Student: A tryptophan sits in a loop at this site, with another aromatic loop nearby. The target is a lipocalin-family outer membrane lipoprotein from Cytophagaceae: MNRRKKQKIKETLTLSLGTIAAAGVTAGLVYLYKKNTDQWPPLDVASNVDLERYSGEWYEIARLPNWYEKHCYASKAHYSLNEDGTIKVVNTCKTDTEGESKSKEAVAWVVDPSDKARLKVQFFWPFTGDYNIIEVDPDYQYALVGTESRKYLWILSRKPELDLETTKSLVEKASQQGFNTIELIFAKNTFS

The starting design is a 63-residue minibinder: MEEMNELLKMLGEFALDQFAELVEEYLENADEMTEEEFLKKARAMFKAYKKEQKEIIEYYKNQ

Co-folded model of the target and the binder:
Amino acid sequence: MNRRKKQKIKETLTLSLGTIAAAGVTAGLVYLYKKNTDQWPPLDVASNVDLERYSGEWYEIARLPNWYEKHCYASKAHYSLNEDGTIKVVNTCKTDTEGESKSKEAVAWVVDPSDKARLKVQFFWPFTGDYNIIEVDPDYQYALVGTESRKYLWILSRKPELDLETTKSLVEKASQQGFNTIELIFAKNTFS
Amino acid sequence: MEEMNELLKMLGEFALDQFAELVEEYLENADEMTEEEFLKKARAMFKAYKKEQKEIIEYYKNQ
Repeated sequence: MNRRKKQKIKETLTLSLGTIAAAGVTAGLVYLYKKNTDQWPPLDVASNVDLERYSGEWYEIARLPNWYEKHCYASKAHYSLNEDGTIKVVNTCKTDTEGESKSKEAVAWVVDPSDKARLKVQFFWPFTGDYNIIEVDPDYQYALVGTESRKYLWILSRKPELDLETTKSLVEKASQQGFNTIELIFAKNTFS
Repeated sequence: MEEMNELLKMLGEFALDQFAELVEEYLENADEMTEEEFLKKARAMFKAYKKEQKEIIEYYKNQ
């Protein structure tokens, strides 16, 4: 590598480090804090998940609050299995404006081929999240999905509604795994 | 507005978690991620965070 290339690399790193220095200290402190506090044990996830059967349309019955579904209602997702084993995700919701819908595409993939209940999702680069199927109905009519941090949770159904007894059972299962289910936001049209 | 502040707090916590995870990946897997790749991702994370922050603020300015 010639001297001009070495000088450019040094200058680029210097500018980048100056930009990141404060962020690096903050992230380091957050990392150490998380490492030194009690972490949740791994989620118990569904066994023997068939991602082909899991594909198709899912209505969001309930969610924990999150910043990326801001001002969304009547949310639904469509999952389709790609030939390379990844999953195409199309999320659709209605906004506060009448009649307007928005949709976003994402990609998901299985972390470990032996455990198809644990996925990662990338909605937009560089952000990713985990997607853990805690429970799925034996006939694939409903599902409970959450993150290892217990910050995000979804109750999903093949229909825009889900019966009360099933809903209560899923909420109880989520609560037992450490999710703050008191803060669940239920879809307005879920039971109509 | 209290709703705006809650969304900004959630976004900030999410972004910090993402950056901390990137730092962990770099420090624990240095042979698989170069310093250049780390800095590129870190800059992109900050840019994405600022974009989302701006969108939340602009929404509530128009309320």

Tutor: That tryptophan is target W67, and the other loop holds F124, W125, P126 and F127. Two binder helices lie against them. Every structure here is computed, and every verdict on binding is a prediction from a modelled interface, not a measurement.

Student: The first candidate makes the binder edits M10→E and Y59→R. What did the old residues touch?

Tutor: M10, in helix 1, lay against target P65 and N66. Y59, in helix 2, met target H71 and hydrogen-bonded to D96. The predicted effect is negative. R59 hydrogen-bonds to H71, but E10 only grazes its loop. Lost packing may be the cost.

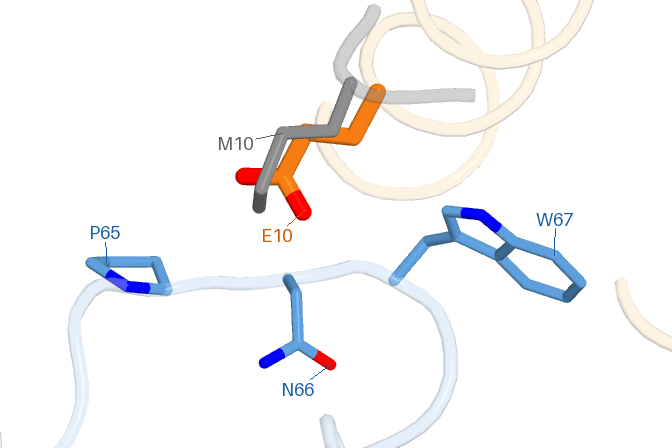
Binder edit M10→E near target P65, N66 and W67, with the old side chain gray, the new one orange and target residues blue. These views use one predicted model apiece and draw its polar contacts as dashes; the text counts only contacts that most of the models share.

Student: What about F19→M with M45→E?

Tutor: F19, in helix 1, touched target G24 and A27, and M45, in helix 2, touched target P126 and F127. This candidate is far less likely to bind, by the model. It has no reliable placement, so I can only infer that a charge suits that nonpolar loop poorly.

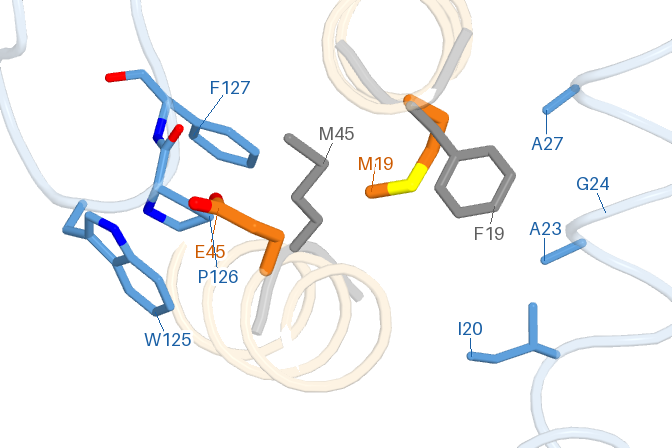
F19→M and M45→E, overlaid on the earlier pose, near target G24, A27, P126 and F127.

Student: And E24→D, L39→I and I56→R?

Tutor: E24 and L39 only brushed target Y31 and S16, respectively, while I56 rested against target K70. The set is predicted to be very damaging. The pose is uncertain, though arginine beside a lysine could bring repulsion.

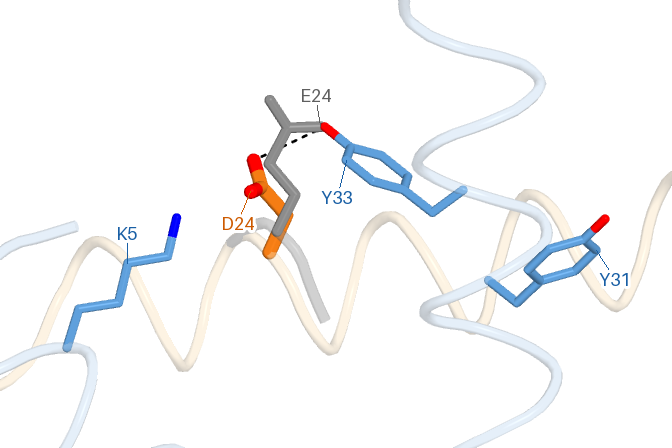
E24→D with target K5, Y31 and Y33.

Student: How do F14→Q and A48→Y fare?

Tutor: F14, in helix 1, contacted target W67, F127 and Y152, and A48, in helix 2, touched F127. The pair is expected to reduce affinity sharply. Y48 reaches target W67, F124 and F127, but Q14 keeps only W67, adding a hydrogen bond. Losing the ring between the loops may hurt, or tyrosine may be too bulky.

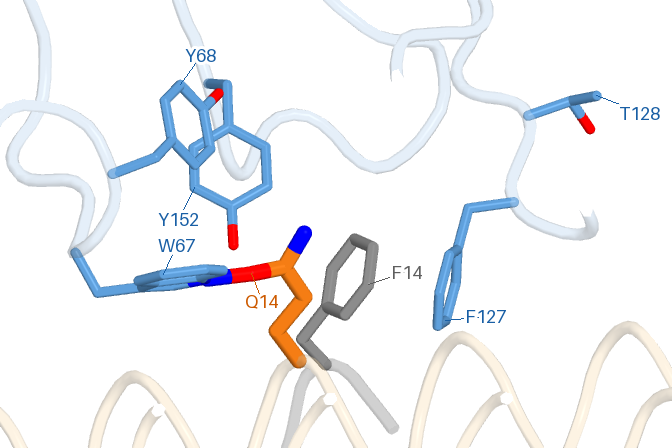
F14→Q among target W67, F127 and Y152.

Student: Suppose the edits are L11→M, D17→K, F19→I and Y49→F.

Tutor: On the target, L11 touched W67, D17 formed a salt bridge with K151, F19 met G24 and A27, and Y49 skimmed F127. The predicted effect is strongly negative. M11 keeps W67 and F49 settles against F127, but K17 and I19 have no stable partners. The binder shifts, and its F14 loses F127 and Y152. Reversing the charge beside K151 may contribute.

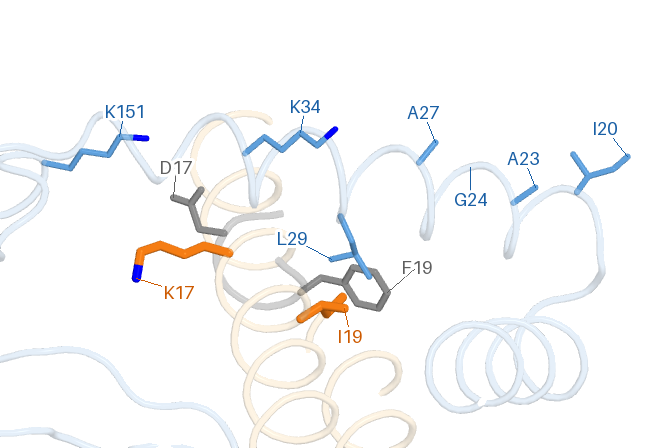
F19→I and D17→K with target G24, A27 and K151.

Student: What happens with F19→Y and E52→K?

Tutor: F19 sat against target G24 and A27, and E52, in helix 2, against target W67 and F124. The edits are predicted to be tolerated, with no real change. Y19 hydrogen-bonds to target S16 and touches I20. K52 retains both aromatic neighbours, perhaps through its hydrocarbon stem, but approaches the like charge of target K104.

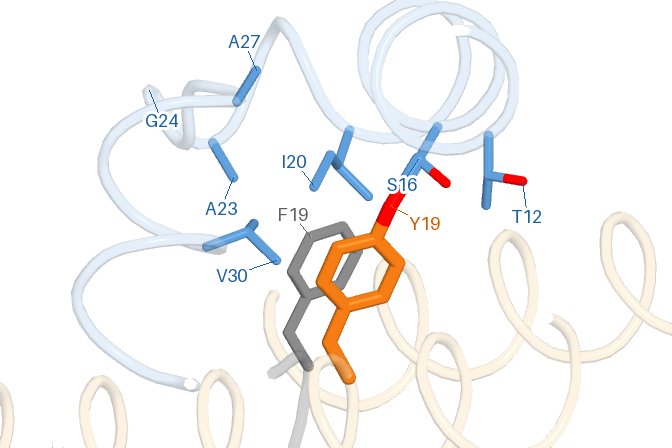
F19→Y near target S16, I20, G24 and A27.

Student: And L7→F with E28→L?

Tutor: In helix 1, L7 leaned on target K70, and E28 made a salt bridge with target K35. This candidate is about as likely to bind, by the model, so the start remains the best design so far. F7 keeps K70, while L28 loses contact. New contacts in the shifted pose, including a salt bridge from binder E24 to target K34, may offset the losses.

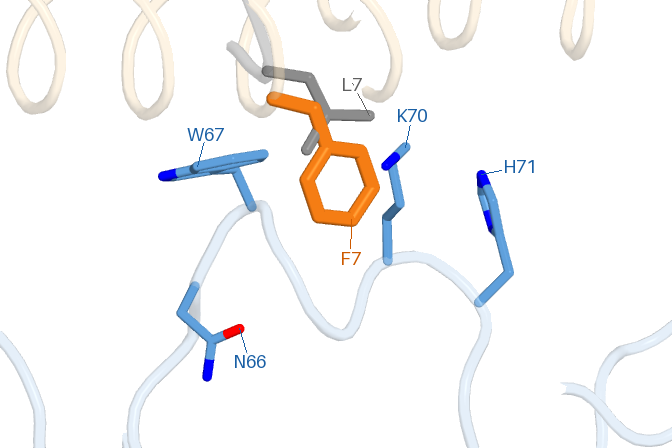
L7→F beside target N66, W67, K70 and H71.

Student: What do A15→Y, A48→I and E52→F do?

Tutor: A15 had no stable partner, A48 touched target F127, and E52 lay against target W67 and F124. They are predicted to be advantageous, and all three carry forward. I48 spans F124 and F127, F52 meets W67 and F124, and Y15 makes no lasting contact. Nonpolar side chains probably suit this aromatic patch, though no edit is isolated.

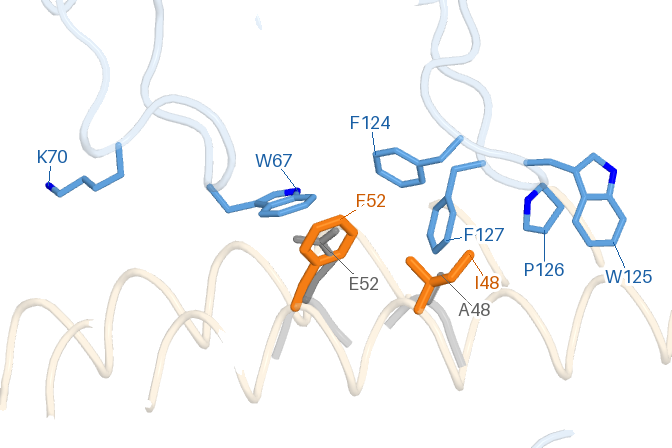
A48→I and E52→F against target W67, F124 and F127.

Student: From that design, what about L7→S and F52→M?

Tutor: Here L7 touched target W67 and K70, and F52 touched W67 and F124. The pair is expected to reduce affinity. The pose moves, and M52 keeps both partners, but S7 scarcely reaches K70. Serine may be too small, and methionine may fit the rings less well.

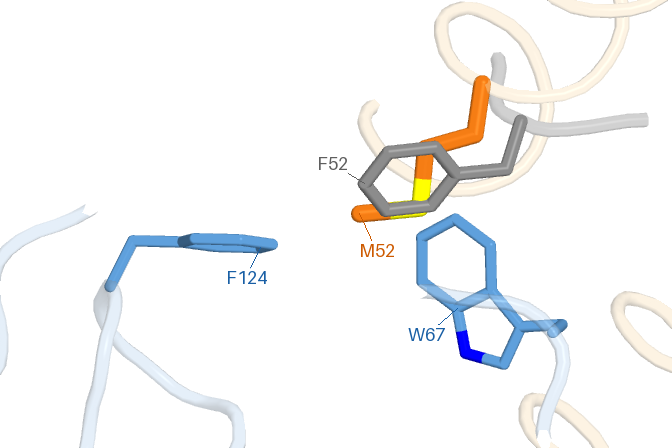
F52→M beside target W67 and F124.

Student: And E3→L with R43→W?

Tutor: E3 contacted target K70 and hydrogen-bonded to H71, while R43 grazed target I20. The predicted effect is negative. Neither replacement holds a contact, so losing the polar interaction at position 3 is one plausible cause.

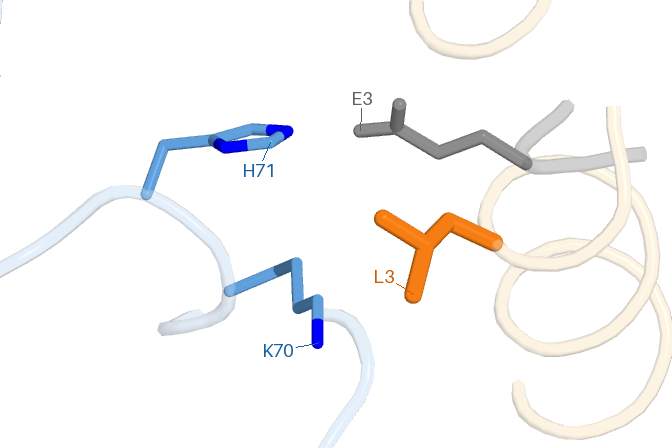
E3→L near target K70 and H71.

Student: How about Q18→N and F19→Y?

Tutor: Q18, in helix 1, touched target F127 and hydrogen-bonded to the backbone of T128, and F19 touched target A27. This candidate is more likely to bind, by the model, and becomes the best design so far. N18 keeps both interactions. Y19 hydrogen-bonds to target S16 and meets L17 and V30. As the pose shifts, binder F14 gains target F124, and binder E13 pairs with target K151. Y19 brought no net gain alongside K52, so its value may depend on context.

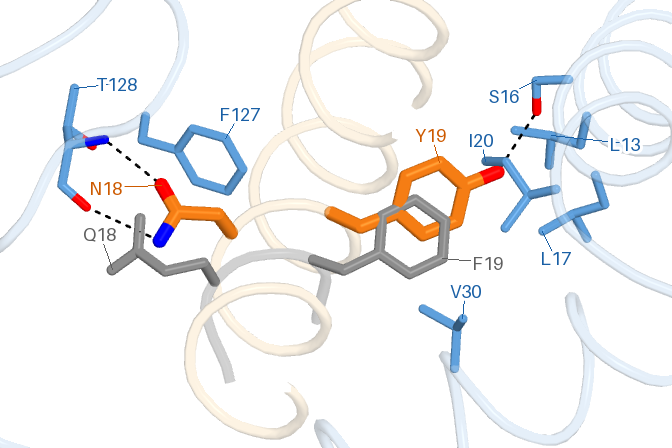
F19→Y and Q18→N with target S16, L17, V30, F127 and T128.

Student: What of L7→Q, M10→Q, F52→G and Y59→L?

Tutor: On the target, L7 covered W67 and K70, M10 covered P65 through W67, F52 met W67 and F124, and Y59 hydrogen-bonded to H71. The combination is predicted to be highly damaging. Q10 hydrogen-bonds to the W67 backbone, but Q7 hardly reaches K70, and G52 and L59 lose contact. Stripping away so much packing probably matters, and glycine can also destabilize a helix.

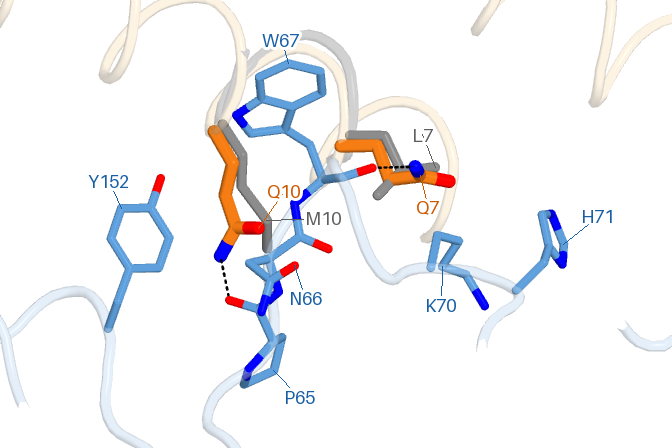
M10→Q and L7→Q near target P65, N66, W67 and K70.

Student: And L11→A, E13→R, E35→Q and K41→R?

Tutor: L11 touched target W67, E13 bonded with target Y33 and K151, E35 hydrogen-bonded to target T12, and K41 lay on target W125 and P126. These edits are expected to reduce affinity greatly. A11, Q35 and R41 keep those partners, but R13 loses the K151 salt bridge and only brushes Y33. Charge reversal and alanine's smaller surface are both plausible causes.

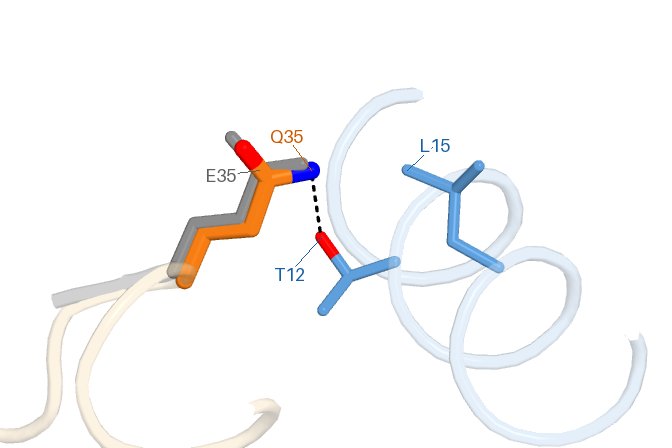
E35→Q beside target T12 and L15.

Student: What follows from F14→K, A44→M and I48→V?

Tutor: On the target, F14 bridged W67, F124 and F127, A44 faced W125 and P126, and I48 met F124 and F127. The predicted effect is strongly negative. In a shifted pose, M44 keeps its neighbours, but K14 and V48 retain only F127. The aromatic patch probably needs fuller nonpolar cover.

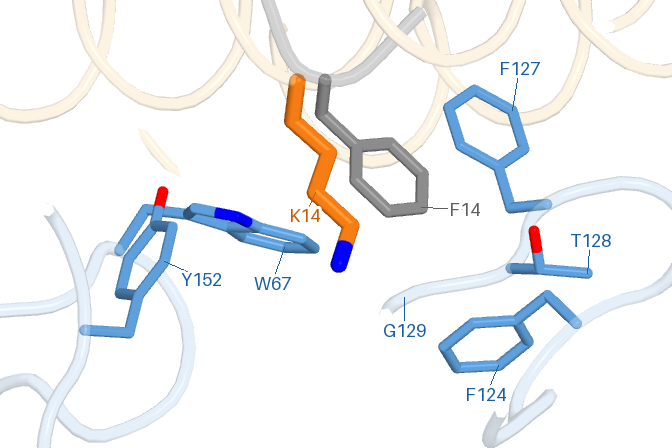
F14→K among target W67, F124 and F127.

Student: How about L7→F, M10→Q, F46→L and Y59→F?

Tutor: L7 touched target W67 and K70, M10 lay along target P65 through W67, F46 had no stable partner, and Y59 hydrogen-bonded to target H71. The set is expected to enhance affinity and is kept. The pose shifts, with F7 covering P65, N66, W67 and K70. Q10 hydrogen-bonds to the P65 and W67 backbones, F59 meets K70 and H71, and L46 stays out of contact. F7 and Q10 each appeared earlier without a net gain, so the benefit may lie in the combination.

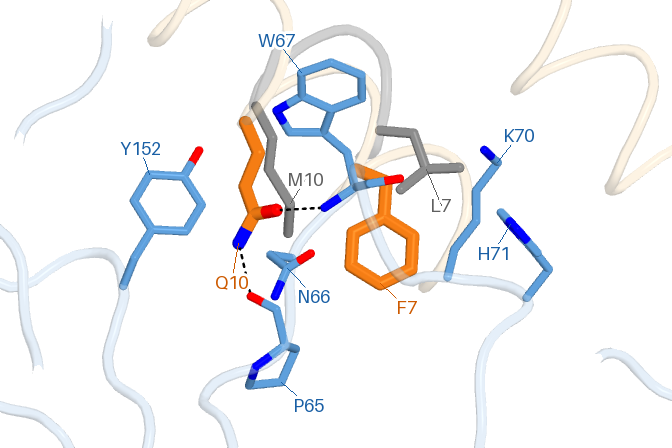
M10→Q and L7→F along target P65, N66, W67 and K70.

Student: Which design is best overall?

Tutor: That candidate, which has a confidently modelled interface and is predicted to be far more likely to bind than the start: MEEMNEFLKQLGEFYLDNYAELVEEYLENADEMTEEEFLKKARAMLKIYKKFQKEIIEFYKNQ

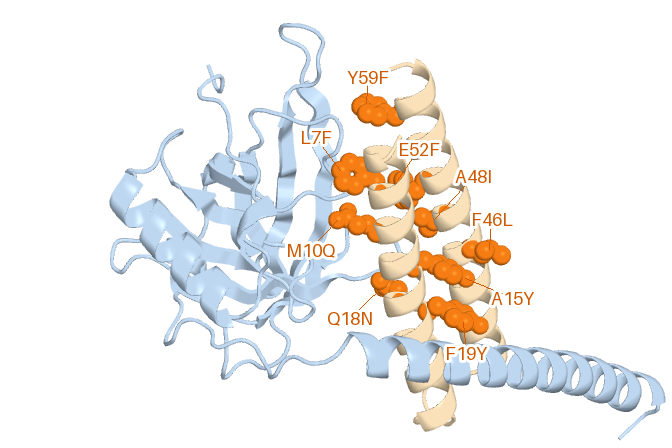
The whole final complex, with the target pale blue, the binder pale orange and side chains that differ from the start as orange spheres.

Student: So what does this target want from a binder?

Tutor: The predictions favor nonpolar cover over target W67, F124 and F127, supplied by rings at binder positions 14 and 52 and aliphatic side chains at 11 and 48. Binder A44 and M45 extend that cover around target P126, while binder F7, I56 and F59 gather around target K70.

They also favor polar groups with specific partners: amides at binder positions 10 and 18 for the target's loop backbones, and acids at 13 and 17 for target K151.

They disfavor candidates with a polar side chain at binder position 14, positive charge at 13, 17 or 56, glutamate at 10 or 45, or lost packing at 7 and 52. Since the edits always come in groups, each of these preferences is an inference.